# Shaping a minibinder for a TIGR04076 family protein

A phenylalanine at the end of a helix stands out on the target, a TIGR04076 family protein. Side chains from two helices of a 76-residue minibinder gather around it.

Target sequence: MAKRHPLKITVIKKLSSKEVYGHSLPEVSETMAAYCDRLEAGQEFRVDESGAMPAGFCTWAWHDIYPVVTTLRFGGDFPWMKKEGAAISCCSDGVRPVFFRIERAG

Starting binder: GSFIADLQLRQMQYAIEKILDLYETSDDEADKEDYKEVLKHLLDTYNIYAEMGYINEDNEAEAQALKDKLIEVINQ

Predicted complex (target, then binder):
């Protein structure tokens, strides 16, 4: 059987829409929090060898990073990454994006 | 398309290619069934990205070729 690797996901950065676009978006409710409130910078999650989404992770972001999780879990690397076993990814939230570092662990 | 959309599309394509290679080179039936399940999840990602407009006339042929191969393996 081919080896499967556990992973660590780290929330490394959150951006507000003002930071992304250089200005406020008039289409967005003024009562919306400036940053994603589901995840916190520095928060860590572990993915075991089965590749299941870890408890407490965002299901929306999981879909966005699943290709990275899959590639790394099966021992693959991306040619644009200098460090083996590592990737940088993000969710597709166009208003309050969140960025992740994903690494093989163990 | 946007830089983020292009990166996410490339990451998905890389994942599909990795799993297809594992499937084609494996002699382990349990592993091959696991790879099919993973490909089913990657097909879901593909369909989501298509609905989001990540697939366009500049990348359509390559994306469709990968989808066709993915579906072929899932149905084995």

Nothing here has been tested at the bench: every structure and every change in binding is a model's prediction. Each design is made from the current lead, initially the starting binder, and compared with it.

## 1. K to E at position 18

Problem: In the binder's first helix, K18 rests against target F74 and G76. How does changing it to E affect complex formation?

Solution: Complex formation is predicted to be essentially unaffected, so the current lead stays. E18 makes no lasting target contact, suggesting that the lysine contributes little.

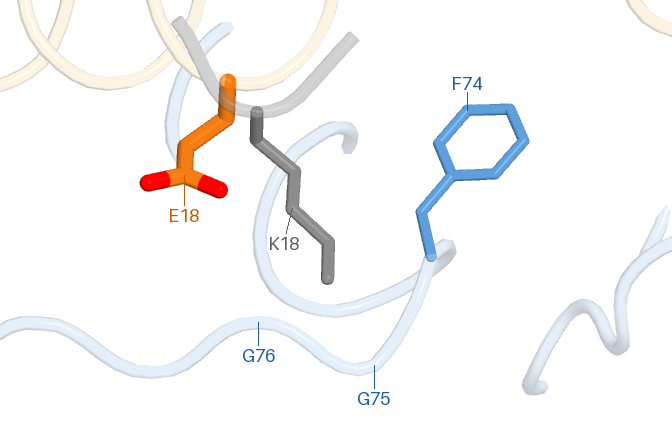
K to E at position 18 near target F74, G75 and G76, with the old side chain gray, the new one orange and target residues blue. Dashes in these pictures mark polar contacts in a single prediction; a bond that most other predictions lack is treated as absent in the text.

## 2. A to L at position 15

Problem: Binder A15, in the first helix, sits against target P67. Which binds more strongly, the L15 design or the current lead?

Solution: The current lead, by a wide predicted margin. The design has no reliable bound arrangement, perhaps because leucine cannot fit where alanine's methyl group does.

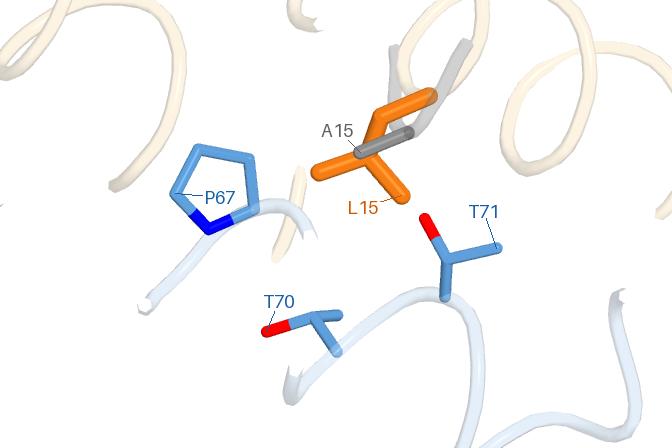
A to L at position 15, with target P67, T70 and T71.

## 3. Q to R at position 11, A to Q at position 15

Problem: Binder Q11 touches target V68, F78 and W80 and hydrogen-bonds to the I88 backbone, while binder A15 meets target P67. Would R11 with Q15 strengthen binding?

Solution: No, predicted binding weakens greatly, and the binder cannot be placed with confidence. Both replacements are longer and may crowd the first helix's contact face, but their effects cannot be separated.

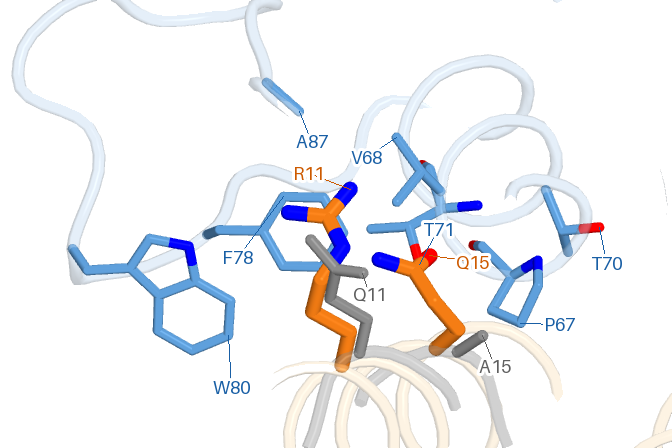
Q to R at position 11 and A to Q at position 15, overlaid on the earlier pose near target P67, V68, F78 and W80.

## 4. A to V at position 15, L to E at position 42

Problem: Binder A15 touches target P67, and L42, in the binder's second helix, touches target Y66 and P67. Would you keep a design with V15 and E42?

Solution: Drop it; modelled binding suffers badly, and no dependable complex emerges. Valine's branching, a charge in a nonpolar contact, or both could be responsible.

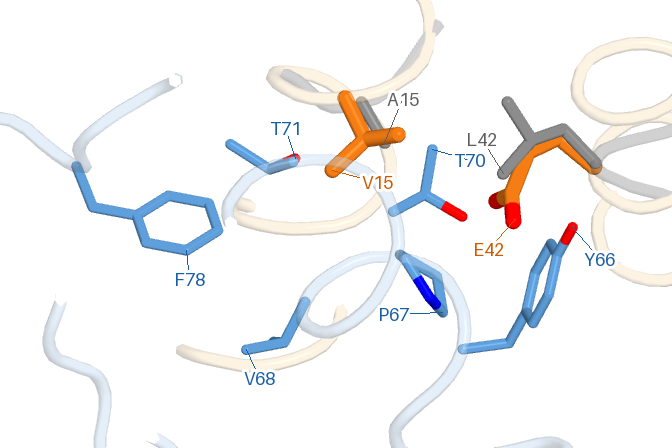
A to V at position 15 and L to E at position 42, overlaid on the earlier pose near target Y66, P67 and T70.

## 5. Q to I at position 11, M to Y at position 52

Problem: Binder Q11 contacts target V68, F78, W80 and the I88 backbone; binder M52, in the second helix, grazes target S92. True or false: with I11 and Y52, binding is less tight.

Solution: False; predicted binding is roughly equal, and neither edit is kept. I11 retains the packing and adds target P67 but loses the hydrogen bond to I88. Binder Y52 reaches target W60, while binder I4 and Q8 lose target C90. Gains and losses may cancel.

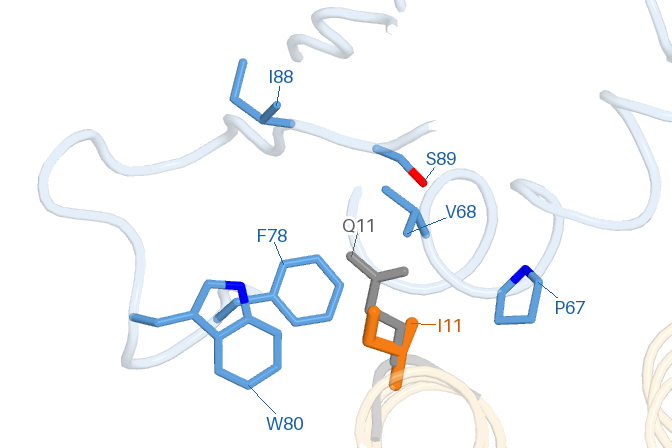
Q to I at position 11, with target P67, V68, F78, W80 and I88.

## 6. T to L at position 45, Y to N at position 49

Problem: On the binder's second helix, T45 touches target P67 and Y49 hydrogen-bonds to the backbone of target D64. True or false: L45 with N49 changes binding very little.

Solution: False; computed binding deteriorates. Without a trustworthy pose, contacts cannot show which edit is responsible.

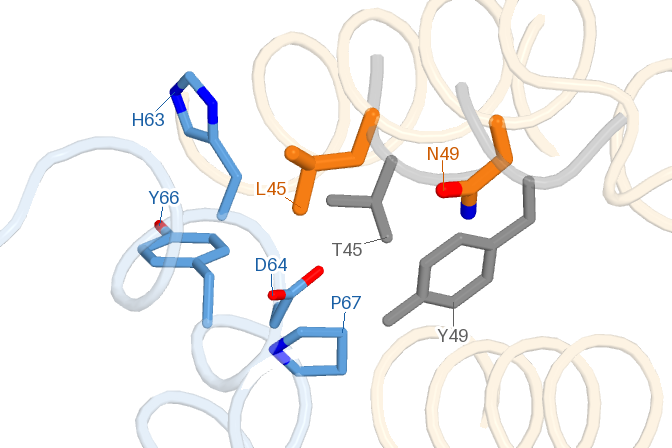
T to L at position 45 and Y to N at position 49, with target H63, D64, Y66 and P67.

## 7. Q to L at position 8

Problem: Binder Q8, in the first helix, hydrogen-bonds to the backbone of target C90. What does leucine here do to complex formation?

Solution: Complex formation is predicted to be strongly favoured, and this design becomes the current lead. L8 nestles against target D64, C90 and S92, while binder Y49 now hydrogen-bonds to the D64 side chain. Burying leucine probably repays more than a hydrogen bond that must compete with water.

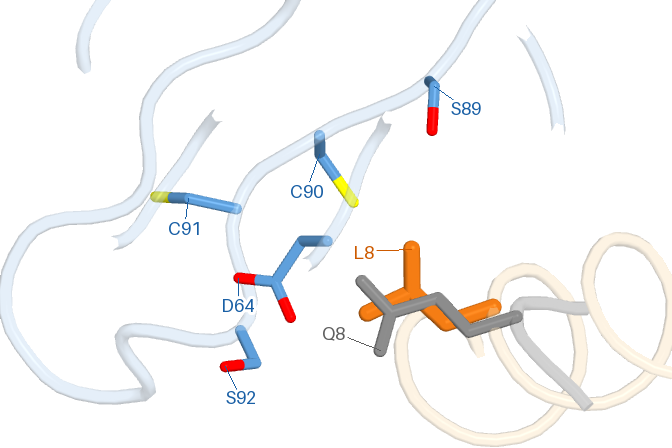
Q to L at position 8, with target D64, C90 and S92.

## 8. A to F at position 15

Problem: Binder A15 lies against target P67. Rank the F15 design against the current lead: which binds more strongly?

Solution: The current lead is predicted to be far stronger, and the design finds no convincing pose. Every larger residue tried here accompanies a steep loss, suggesting that the helix approaches the target too closely for extra bulk.

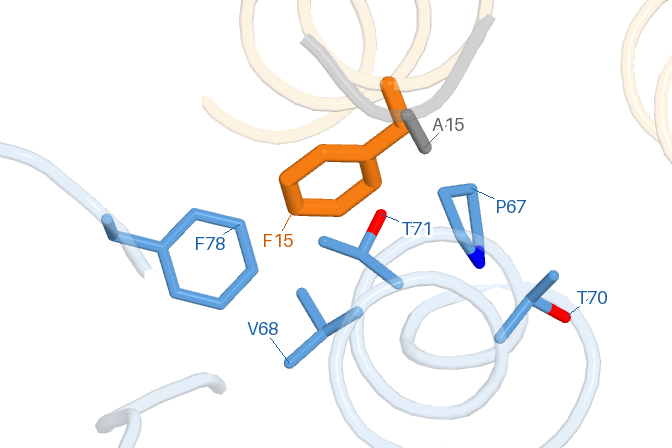
A to F at position 15, with target P67, V68, T70, T71 and F78.

## 9. H to N at position 41

Problem: Binder H41, in the second helix, leans on target Y66. If the binder carried N41, would binding get stronger?

Solution: No, it is expected to weaken. N41 still touches target Y66 and even hydrogen-bonds to it, although binder V38 loses its contact with that tyrosine. The smaller amide may cover the ring less well.

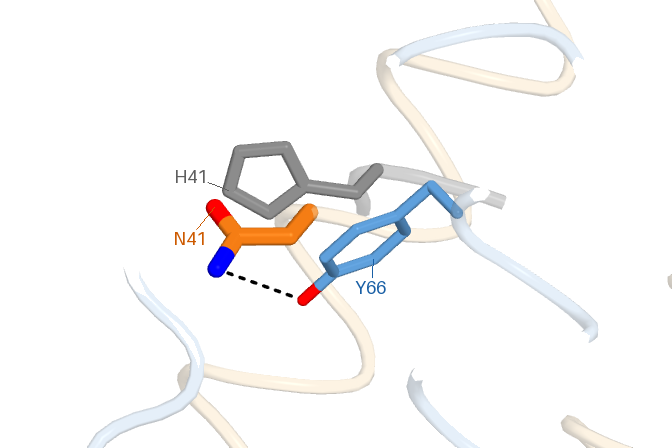
H to N at position 41, with target Y66.

## 10. Y to F at position 14, L to F at position 42

Problem: Binder Y14, in the first helix, touches target T71, F78 and P79 and hydrogen-bonds to the D77 backbone. Binder L42 meets target Y66, P67 and T70. Would you keep phenylalanine at both positions?

Solution: Drop it; predicted binding suffers greatly. F14 touches target F78, P79 and W80 without the hydrogen bond, and F42 keeps leucine's partners. The missing hydroxyl, crowding at position 42, or both may explain the loss.

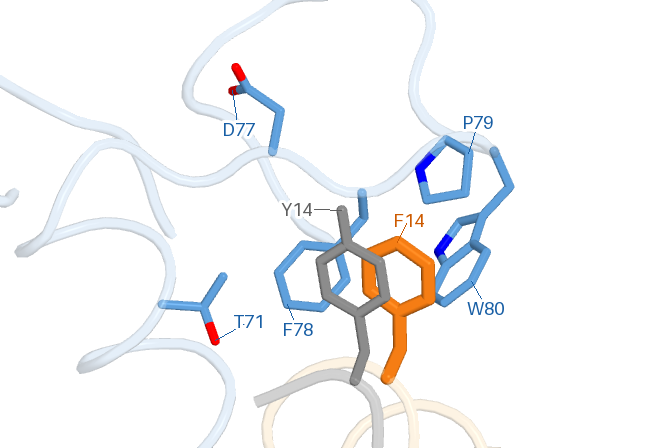
Y to F at position 14, with target D77, F78, P79 and W80.

## 11. H to K at position 41

Problem: Binder H41 contacts target Y66. True or false: the K41 design binds less tightly than the current lead.

Solution: False; modelled binding is about equal, and H41 stays. K41 also lies against target Y66, so its long hydrocarbon stem may stand in for the histidine ring.

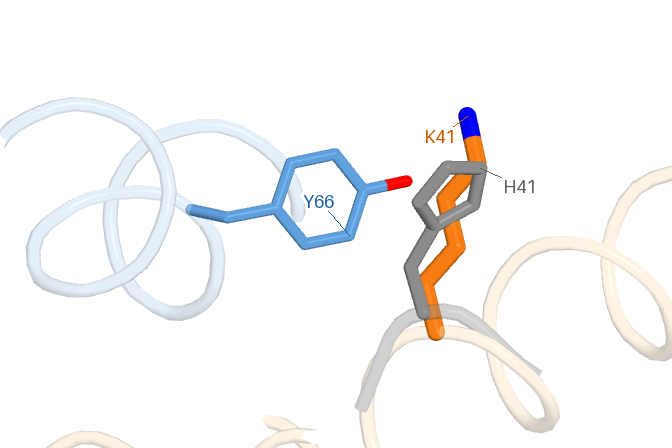
H to K at position 41, with target Y66.

## 12. Y to A at position 14

Problem: Binder Y14 spans target T71, F78, P79 and the D77 backbone. True or false: trimming it to alanine changes binding very little.

Solution: False; binding is predicted to deteriorate. A14 reaches only target F78, and the lost ring packing and hydrogen bond are the likely cost.

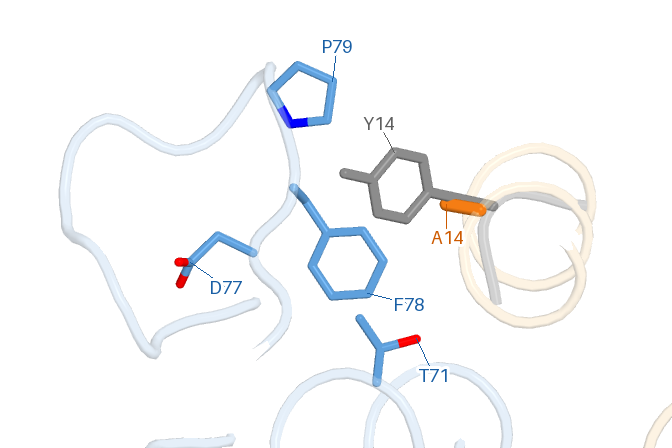
Y to A at position 14, with target T71, D77, F78 and P79.

## 13. Y to L at position 49

Problem: Binder Y49 hydrogen-bonds to target D64. How does leucine here affect complex formation?

Solution: Complex formation is predicted to be strongly disfavoured. L49 only brushes target D64, and new contacts between binder Y54 and target S92 do not compensate. Leucine probably lacks the reach and flat shape that suit this spot.

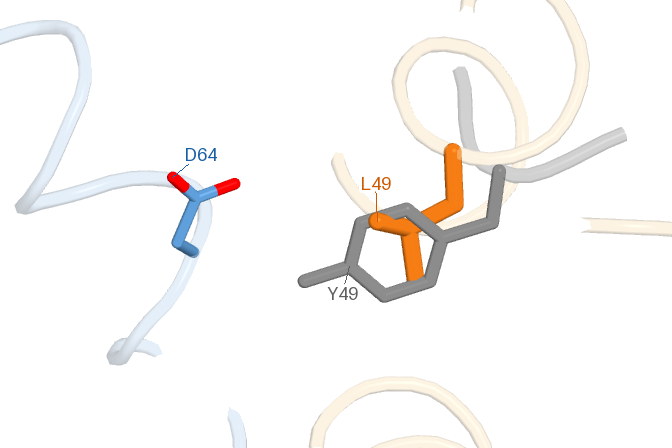
Y to L at position 49, with target D64.

## 14. K to H at position 18

Problem: In the current lead, K18 only skims target F74 and G76. Which binds more strongly, that binder or the H18 design?

Solution: Neither; the predictions look equivalent, so K18 stays. H18 settles against target T71, F74 and G76, but these contacts from a small, polar ring apparently add little.

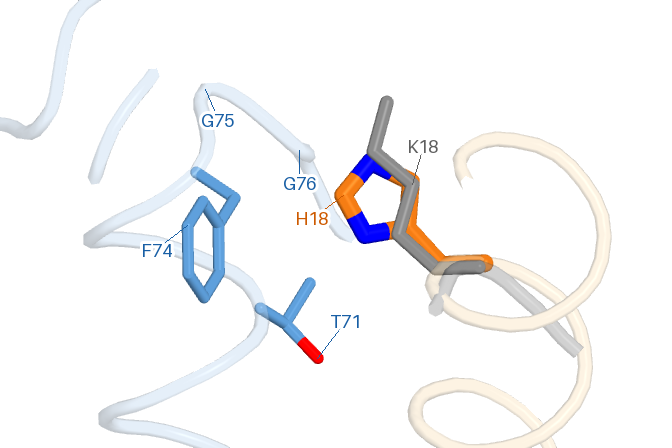
K to H at position 18, with target T71, F74 and G76.

## 15. V to S at position 38

Problem: Binder V38, in the second helix, sits among target Y66, T70 and F74. Would serine here strengthen binding?

Solution: Yes, predicted binding gets stronger, and S38 joins L8 in the current lead. Serine hydrogen-bonds to target Y66 and T70, whose hydroxyls probably suit a small polar partner. Nearby, binder D34 gains packing against target R4 and F74.

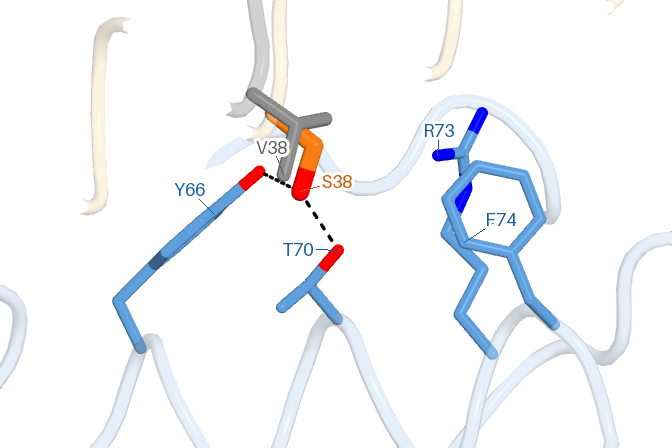
V to S at position 38, with target Y66, T70, R73 and F74.

## 16. K to F at position 18, Y to F at position 49

Problem: Binder K18 now just grazes target G76, while binder Y49 touches and hydrogen-bonds to target D64. Would you keep or drop a design with F18 and F49?

Solution: Keep it; computed binding improves, and both edits enter the current lead. F18 lies against target T71, F74 and G76, and F49 stays against target D64 without the hydrogen bond. Nonpolar packing at position 18 is a plausible source of the gain, but neither edit is tested alone.

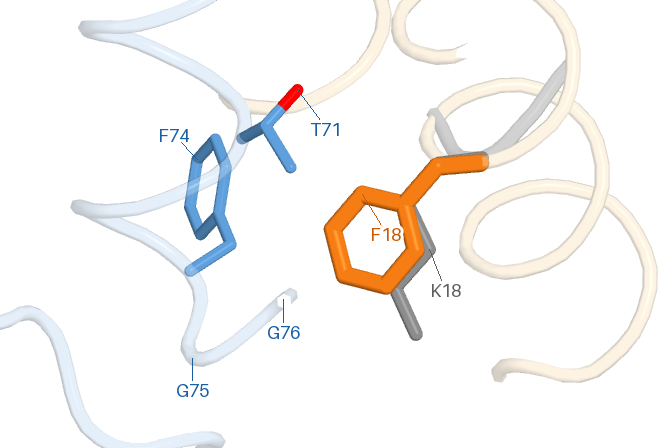
K to F at position 18, with target T71, F74 and G76.

## 17. Y to E at position 54

Problem: In a binder loop, Y54 rests on target S92 and hydrogen-bonds to its backbone. True or false: the E54 design binds less tightly.

Solution: True, according to the prediction. E54 holds no stable contact with the target, suggesting that tyrosine helps secure this edge of the interface.

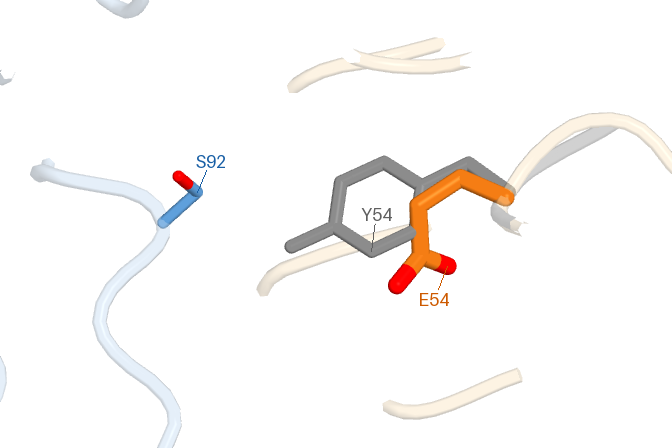
Y to E at position 54, with target S92.

## 18. L to F at position 7, L to F at position 8

Problem: Binder L7 lightly brushes target I88, S89 and C90, and binder L8 sits against target C90 and S92. True or false: phenylalanine at both positions changes binding very little.

Solution: False; modelled binding deteriorates. F7 touches target S89 and F8 keeps leucine's partners, but binder I4 loses target C90 and P97, and binder Q11 loses target F78. One or both rings may nudge the first helix out of place.

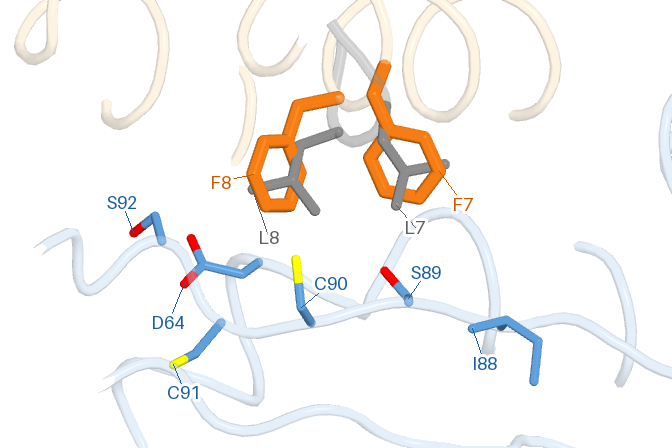
L to F at positions 7 and 8, with target I88, S89, C90 and S92.

## The resulting binder

The best overall is design 16, predicted to bind far better than the starting binder. It carries Q to L at position 8, K to F at position 18, V to S at position 38 and Y to F at position 49.

Final sequence: GSFIADLLLRQMQYAIEFILDLYETSDDEADKEDYKESLKHLLDTYNIFAEMGYINEDNEAEAQALKDKLIEVINQ

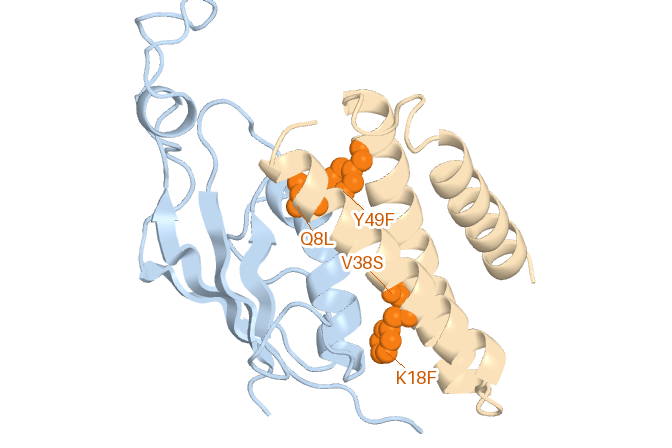
The final complex, with the target pale blue, the binder pale orange and side chains that differ from the start as orange spheres.

## What does this target want from a binder?

On the binder's first helix, the predictions favour leucine at position 8 against target C90 and S92, the clearest gain from a single edit. They also favour tiny alanine at 15 against target P67, and tyrosine at 14 to cover target F78 and P79 and bond to the D77 backbone. Position 18 is tolerant, with phenylalanine beside target F74 belonging to a favourable pair of edits.

On the second helix, they favour a small hydrogen-bonding residue at 38, facing target Y66 and T70, and histidine or lysine at 41 to lie along Y66. Position 49 appears to need an aromatic ring against target D64 more than a hydroxyl. Leucine remains the safest choice at 42, although its replacements come only in paired edits. In the following loop, tyrosine at 54 suits target S92.

The predictions argue against enlarging binder position 15, placing rings at both 7 and 8, or removing them from 14, 49 or 54. A hydrogen bond alone is a poor guide: predicted binding improves when position 8 gives one up and weakens when position 41 gains one, so each side chain has to be judged by its whole fit.